User: A methionine on one helix of my target, a Gp49 family protein from Holdemania, sits amid a site that also takes in a strand bearing two aspartates. How does my minibinder meet it?

Target: MKYIHIEIVEAEPTIANHSTEKIKEGEEGMLVTCKSGYKHFVPKKVFDRRYLPIIPNPKLTKSDVSVSQDMVDRFISDVDPTTLRGKTTLVRCRLVNSFEINETSTCVDKGNYDQSIGCSVCMERIGNKIWDYLGFLLATAVHGFERPMMSPEVSEIEE

Starting binder: GYEELYAKFMRVRNKARRLLVKASALQKAKAPYEDTIQSFFDFIEVNSEAIKLRKRVEAEEARMQ

Predicted structure:
């Protein structure tokens, strides 16, 4: 049986103070603190590949867990704009998790076609989708799958 | 060699990424239309080179397999 679990961790720079098969003493990395309080060392290169920094929106001063444009930009791995049939811009965007978002924009008149204009339209749509996906991801990481009690009587606790 | 090709690819890709970030920022800030579209043109120009370099990197990696 397969399950999914997503959480936010805290991490701070540190130096490995012992060696293992995968870690060398003196190696730079991150001391990762899990939600449970469990701590472990992650080498810097591994950490940078596996973790996405939560970069707060500076206009949202009450929470350090929010989506920002920096996070959206960091989530994009590759962008490949192409022209189809002289009047349509197709933008294929690959995310860091290998998910793809594909958008198209078609000019009414070939004489007015401009790939830069088409790309700007597509990238706005892609950015909005990534923003929504990150919002969903953060909500999941913060709240998990905390379902209500199966019965209201149980949740009202008569103990 | 491969290391040099990969380093060049990463430099051009990082430049393209900075241009895309700039273009997106101009668009979000509702900057003048011509400036915003020019910034997407600049991104496309550099990104085209990054795509060509990516293909060369991938071909060399396949040869090394």
């Amino acid at each position: 049986m397969k399950y999914i679990h997503i959480e936010i961790v805290e991490a701070e720079p540190t130096i490995a103070n012992h060696s293992t098969e995968k870690i060398k003493e003196g190696e730079e990395g991150m001391l990762v603190t899990c939600k449970s309080g469990y701590k472990h060392f992650v080498p810097k290169k591994v950490f940078d590949r596996r973790y996405l920094p939560i970069i707060p929106n500076p206009k949202l001063t009450k929470s350090d867990v929010s989506v920002s444009q920096d996070m959206v930009d960091r989530f994009i791995s590759d962008v490949d704009p192409t022209t189809l049939r002289g009047k349509t811009t197709l933008v294929r965007c690959r995310l860091v998790n290998s998910f793809e978002i594909n958008e198209t924009s078609t000019c009414v008149d070939k004489g007015n076609y401009d790939q830069s204009i088409g790309c700007s339209v597509c990238m706005e749509r892609i950015g909005n989708k990534i923003w929504d996906y990150l919002g969903f991801l953060l909500a999941t990481a913060v709240h998990g799958f905390e379902r209500p009690m199966m019965s209201p009587e149980v949740s009202e606790i008569e103990e | 060699g491969y290391e040099e090709l990969y380093a060049k690819f990463m430099r051009v890709r990082n430049k393209a990424r900075r241009l895309l970030v700039k273009a997106s920022a101009l668009q979000k800030a509702k900057a003048p239309y011509e400036d915003t579209i020019q910034s997407f043109f600049d991104f496309i120009e550099v990104n085209s080179e990054a795509i060509k370099l990516r293909k060369r990197v991938e071909a060399e990696e396949a040869r090394m397999q």

Advisor: The structures here are computed rather than measured, so every effect on binding is a prediction too. That methionine, target M123, lies against L20 on the binder's first helix and F40 on its second. Both helices also reach the target strand running from S77 to P81. Each variant is made from, and compared with, the best design so far, called the template.

User: Is R17S likely to make the binder stickier toward the target?

Advisor: No, likely far less sticky. On the first helix, R17 hydrogen-bonds to the backbone of target I76 and S77. Serine is probably too short to span that gap, and the variant has no reliable placement on the target.

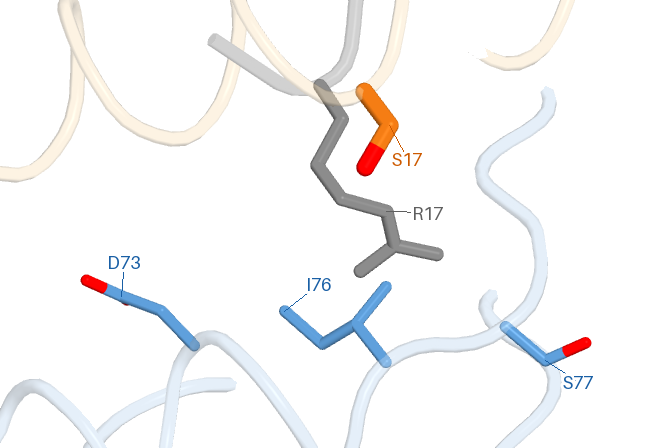
R17S is shown near target D73, I76 and S77, with the old side chain gray, the new one orange and target residues blue. Throughout, dashed lines are the polar contacts of just the one model drawn; the discussion ignores those that don't recur across predictions.

User: Would R17H/Q27K/F41L make the binder better?

Advisor: Probably not; it looks much worse. Besides replacing R17, it alters Q27, which bonds to the backbone of target S120 and rests on E124, and F41, which grazes target S116. The docking becomes uncertain, and no single mutation can be blamed.

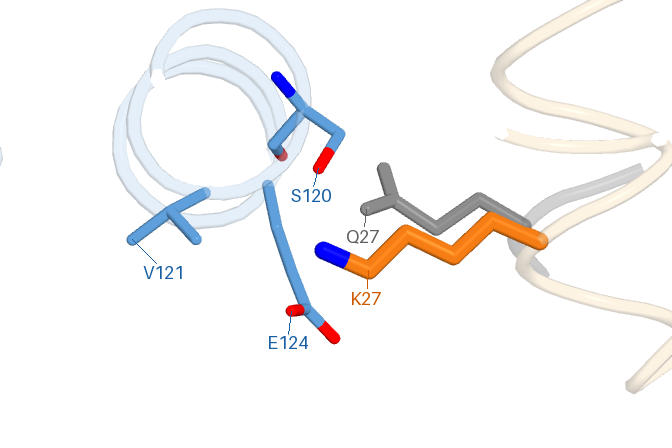
Q27K is overlaid on the template's pose beside target S120, V121 and E124.

User: Evaluate the effect of R13G/F41I/I44L on affinity for the target.

Advisor: Predicted affinity falls sharply. In the template, R13 bonds to the backbone of target S77, while I44 sits against target Q115, S116 and C119, with F41 nearby. Glycine removes a side chain and the other mutations reshape the second helix's face, but without a dependable pose their shares are unclear.

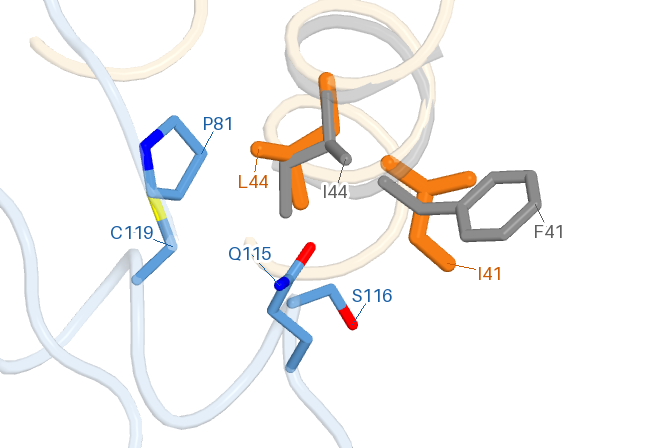
I44L and F41I appear with target P81, Q115, S116 and C119.

User: Is it true that L20Y would leave binding unaffected?

Advisor: No, binding is expected to drop steeply. L20 nestles against target I76 and M123, whereas the tyrosine variant finds no clear fit. A larger ring with a polar tip may be too much for this nonpolar spot.

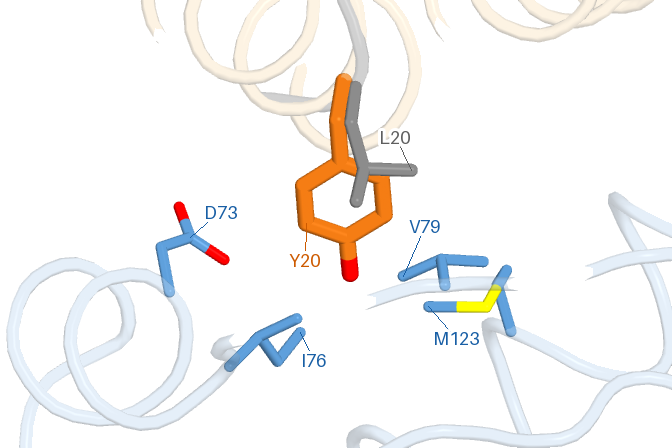
L20Y is shown among target D73, I76, V79 and M123.

User: Is I37A likely to make the binder stickier?

Advisor: No, likely about unchanged. On the second helix, I37 touches target S116 and I117, and alanine still reaches I117. The extra bulk seems to add little, though the template keeps I37.

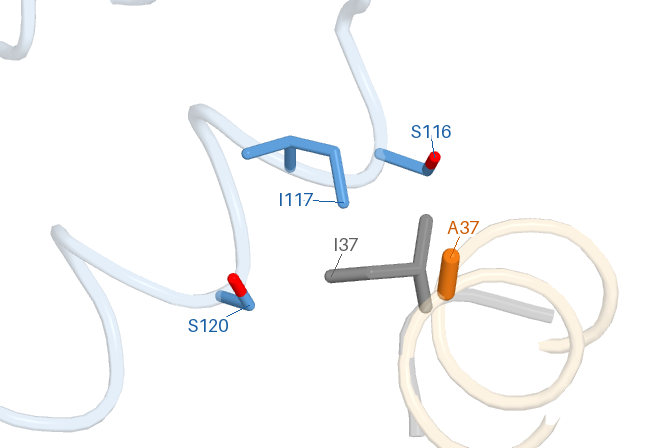
I37A faces target S116, I117 and S120.

User: Would F9Y make the binder better?

Advisor: Probably, yes. F9, on the first helix, has no lasting contact with the target, while tyrosine just brushes target D78. Its hydroxyl may suit that acidic neighbor, although so faint a contact hardly explains the gain. F9Y joins the template.

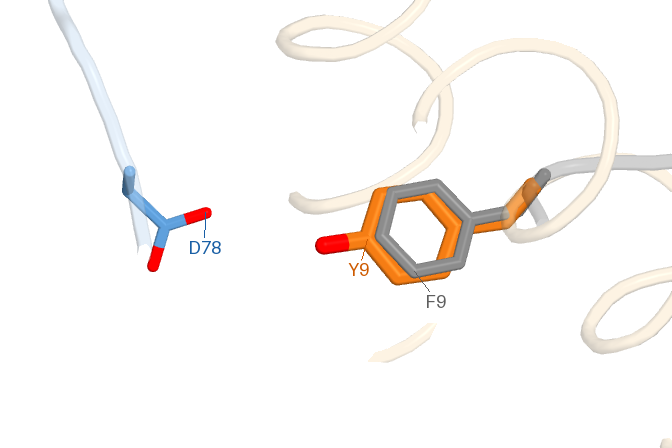
F9Y is shown beside target D78.

User: Evaluate the effect of I44H on affinity.

Advisor: Computed affinity decreases greatly. Histidine gains a hydrogen bond to target Q115 but gives up isoleucine's packing across Q115, S116 and C119. The polar bond apparently cannot make up for a snug nonpolar fit.

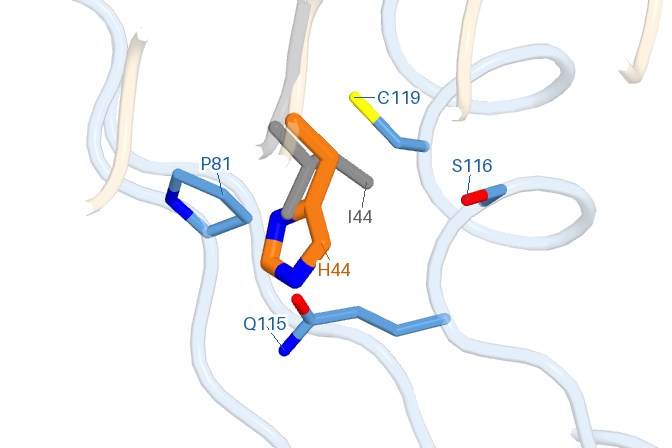
I44H appears with target P81, Q115, S116 and C119.

User: Is it true that F41I alone would leave binding unaffected?

Advisor: No, modelled binding drops a long way. Both side chains merely skim target S116, so the contacts do not explain the loss.

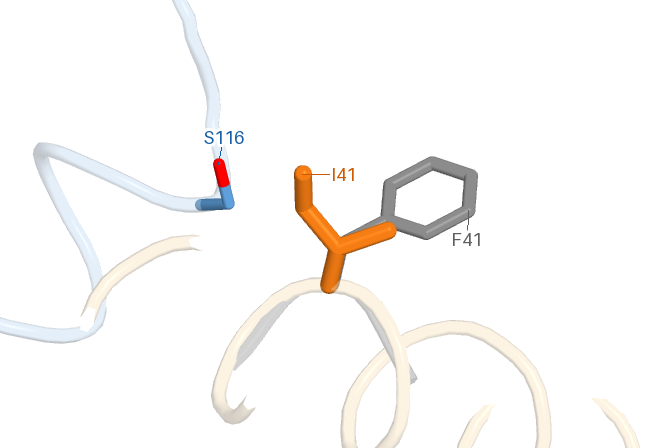
F41I is shown next to target S116.

User: Is R13K/R17K/S48E likely to make the binder stickier?

Advisor: Yes, likely stickier. In the current template, R13 bonds to the backbone of target S77 and forms a salt bridge with D78, while R17 bonds to the backbone of target D73 and I76. The lysines keep the positive charge and these contacts, and K17 adds packing against D73. E48 lightly touches target Q115, where serine had no stable contact. The credit cannot be divided, and all three mutations enter the template.

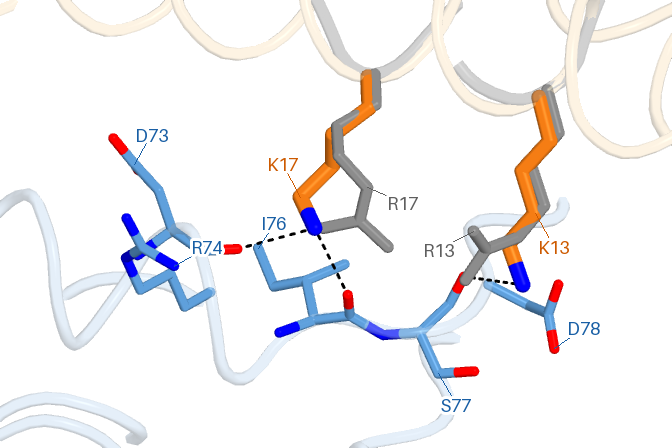
R17K and R13K lie along target D73, I76, S77 and D78.

User: Would K13Y/K17R/I51Q make the binder better?

Advisor: Probably not; it looks far worse. It removes the charge facing target D78, restores arginine at binder position 17, and puts a polar group in place of I51, which leans on target D80. No trustworthy pose emerges to show which matters most.

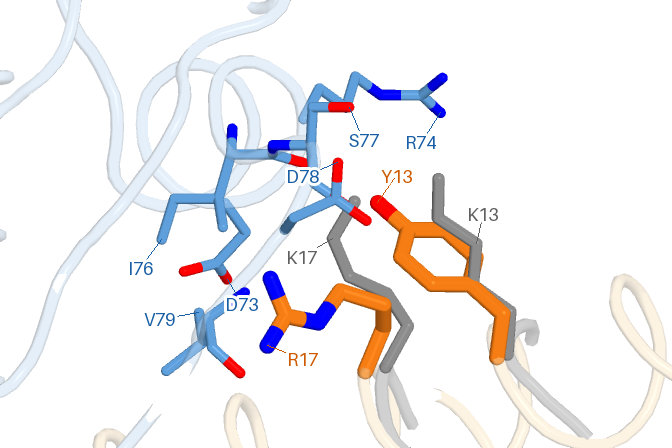
K17R and K13Y are overlaid on the template's pose near target D73, I76, S77 and D78.

User: Evaluate the effect of K13Y alone on affinity.

Advisor: Predicted affinity decreases heavily. Tyrosine keeps the bond to the backbone of target S77 but loses the salt bridge to D78. On the second helix, I51 also leaves target D80, and R54 loses its packing on D78 and its salt bridge to D80. A positive charge at binder position 13 may therefore help hold both helices against the strand.

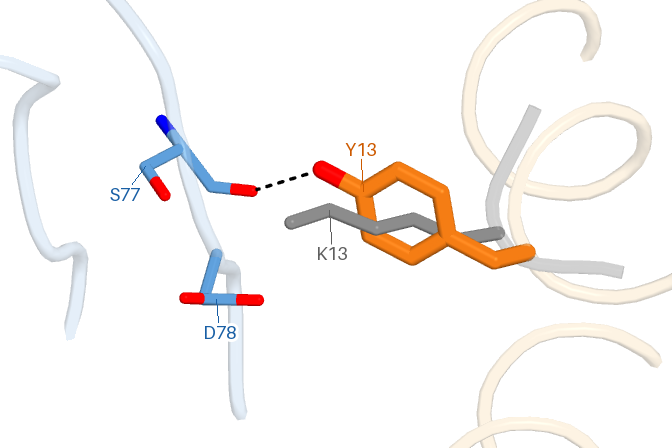
K13Y is shown with target S77 and D78.

User: Is it true that V21A/Y33Q/N47V would leave binding unaffected?

Advisor: No, a large drop is predicted. V21 rests on target D73, Y33 covers target I117, and N47 hydrogen-bonds to the backbone of target V79. Valine's side chain cannot make that bond, and the other mutations reduce nonpolar surface. Any of these might contribute, as the variant has no settled pose.

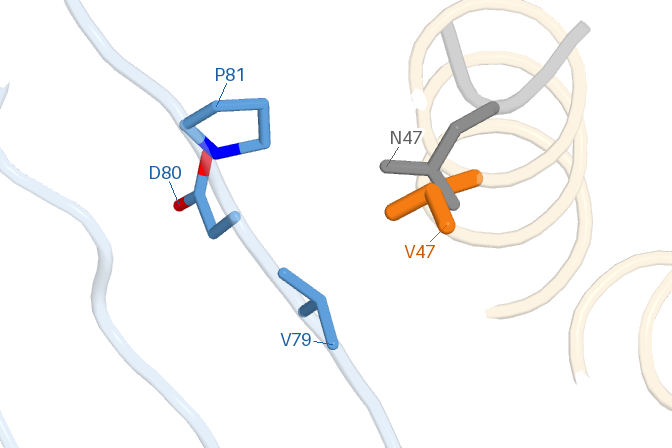
N47V appears beside target V79, D80 and P81.

User: Is K13I/L20P/K28R likely to make the binder stickier?

Advisor: No, likely much less sticky. The template pairs K13 with target D78, sets L20 against target M123 and bonds K28 to target Q69. Losing the charge at 13 and putting proline inside a helix are both plausible causes, but the variant cannot be placed with confidence.

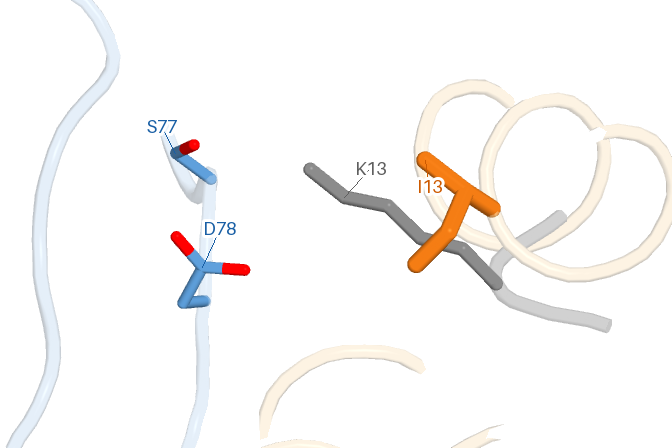
K13I is overlaid on the template's pose by target S77 and D78.

User: Would K13A/F40Y/F43Y make the binder better?

Advisor: Probably not; it looks far worse. F40 lies across target C119, S120 and M123, and F43 meets target V79. Added hydroxyls may be costly to bury there, and alanine cannot supply K13's salt bridge. The binding geometry is too uncertain to separate these effects.

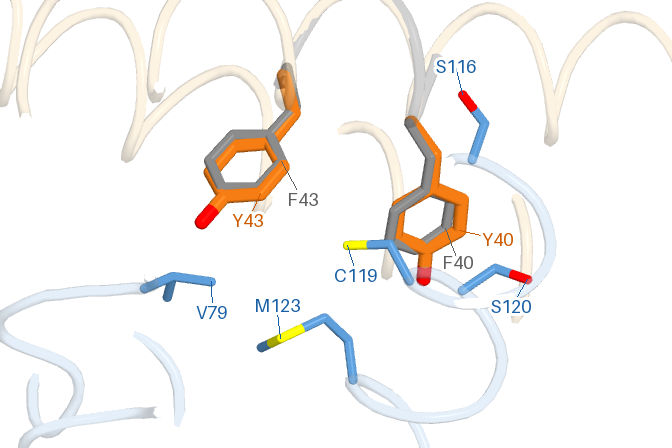
F40Y and F43Y are overlaid on the template's pose near target V79, C119, S120 and M123.

User: Evaluate the effect of F40G on affinity.

Advisor: Modelled affinity decreases sharply. The ring's packing on target C119, S120 and M123 disappears, and glycine only grazes S116. Binder Q27 also loses target S120 and E124, and binder I37 loses target S116, although K13 gains a hydrogen bond to target S77. The ring seems to seat its neighbors as well as itself.

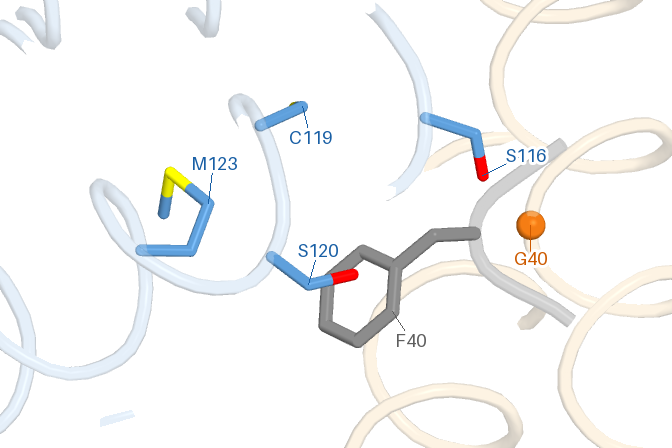
F40G faces target S116, C119, S120 and M123.

User: Is it true that Q27G would leave binding unaffected?

Advisor: No, binding is expected to drop, though less than with F40G. Glycine gives up the bond to the backbone of target S120 and the packing on E124. A new hydrogen bond from the backbone of binder F41 to target S116 apparently does not compensate.

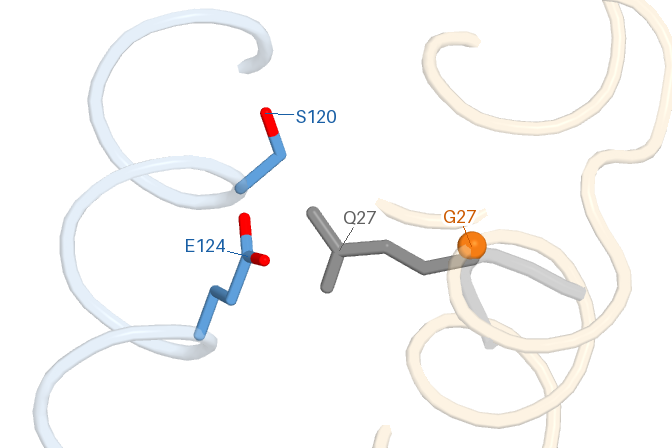
Q27G is shown with target S120 and E124.

User: Is K13L/K17A/F40Q likely to make the binder stickier?

Advisor: No, likely far less sticky. It removes both lysines that bond to the target backbone around I76 and S77, and swaps the ring against target M123 for a polar amide. No convincing pose remains, perhaps because polar and nonpolar anchors go together.

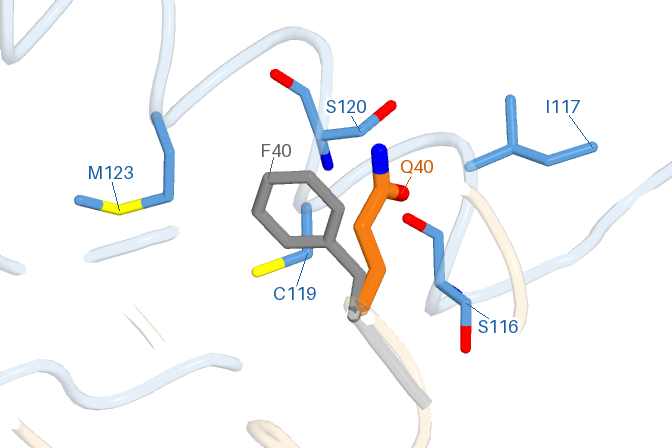
F40Q is overlaid on the template's pose near target C119, S120 and M123.

User: Would Y33L/F40Y/E48K make the binder better?

Advisor: Probably not; it looks much worse. Y40 keeps the old ring's partners and adds target S116, but L33 loses target I117, K48 loses the light touch on target Q115, and the binder shifts. Tyrosine at 40 is never tried alone, so its own cost is unknown.

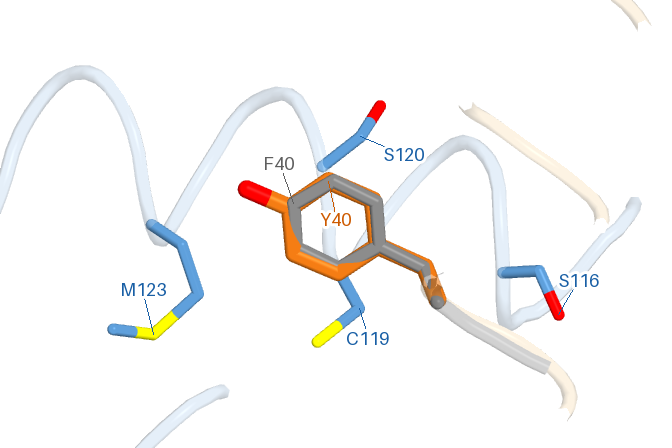
F40Y appears with target S116, C119, S120 and M123.

User: Evaluate the effect of V21I/S24M/S39A on affinity.

Advisor: Predicted affinity increases. S24 has no stable contact, whereas methionine reaches target I76 and M123, the patch that L20 meets from one helical turn away. I21 rests on target D73 as valine does, and binder position 39 stays clear of the target. Fuller cover of the nonpolar patch is a plausible reason, but no variant isolates S24M. All three mutations are kept.

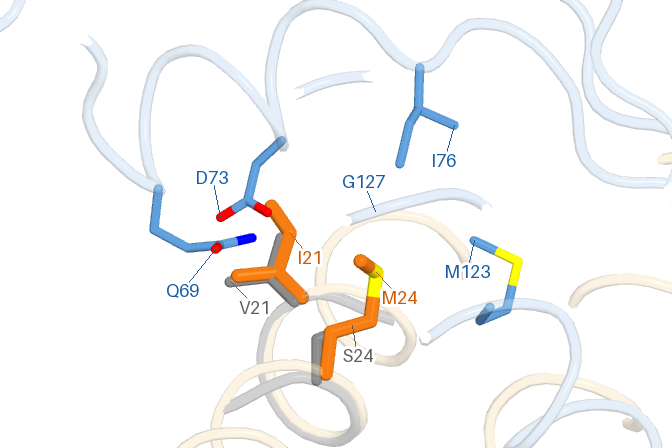
S24M and V21I are shown near target D73, I76 and M123.

User: Which design comes out best overall?

Advisor: The one carrying F9Y/R13K/R17K/V21I/S24M/S39A/S48E. It is predicted to be far better than the start, and its interface is modelled with confidence.

Final binder: GYEELYAKYMRVKNKAKRLLIKAMALQKAKAPYEDTIQAFFDFIEVNEEAIKLRKRVEAEEARMQ

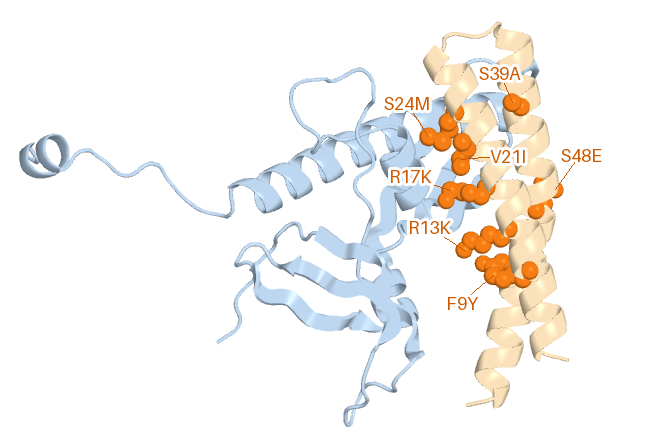
The whole final complex shows the target in pale blue and the binder in pale orange, with side chains that differ from the start as orange spheres.

User: What does this target want from a binder?

Advisor: The predictions favor nonpolar cover around target M123, I76 and C119, supplied by binder L20, F40 and I44 and probably helped by M24. Shape seems to matter along with greasiness, since tyrosine at 20, glycine at 40 and histidine at 44 each cost heavily.

Along the target's acidic stretch from D73 to D80, they favor long, positive side chains that can reach backbone oxygens or aspartates, as binder K13, K17 and R54 do. Binder Q27 and N47 add hydrogen bonds to the target backbone, and Y33, F43 and I51 add packing, though of these five only Q27 is tested alone. Tyrosine is preferred to phenylalanine at binder position 9, while 37 tolerates alanine.

They argue against removing the charge at binder position 13, cutting 17 or 27 down to a small residue, or replacing F41 with isoleucine, however marginal its contact looks.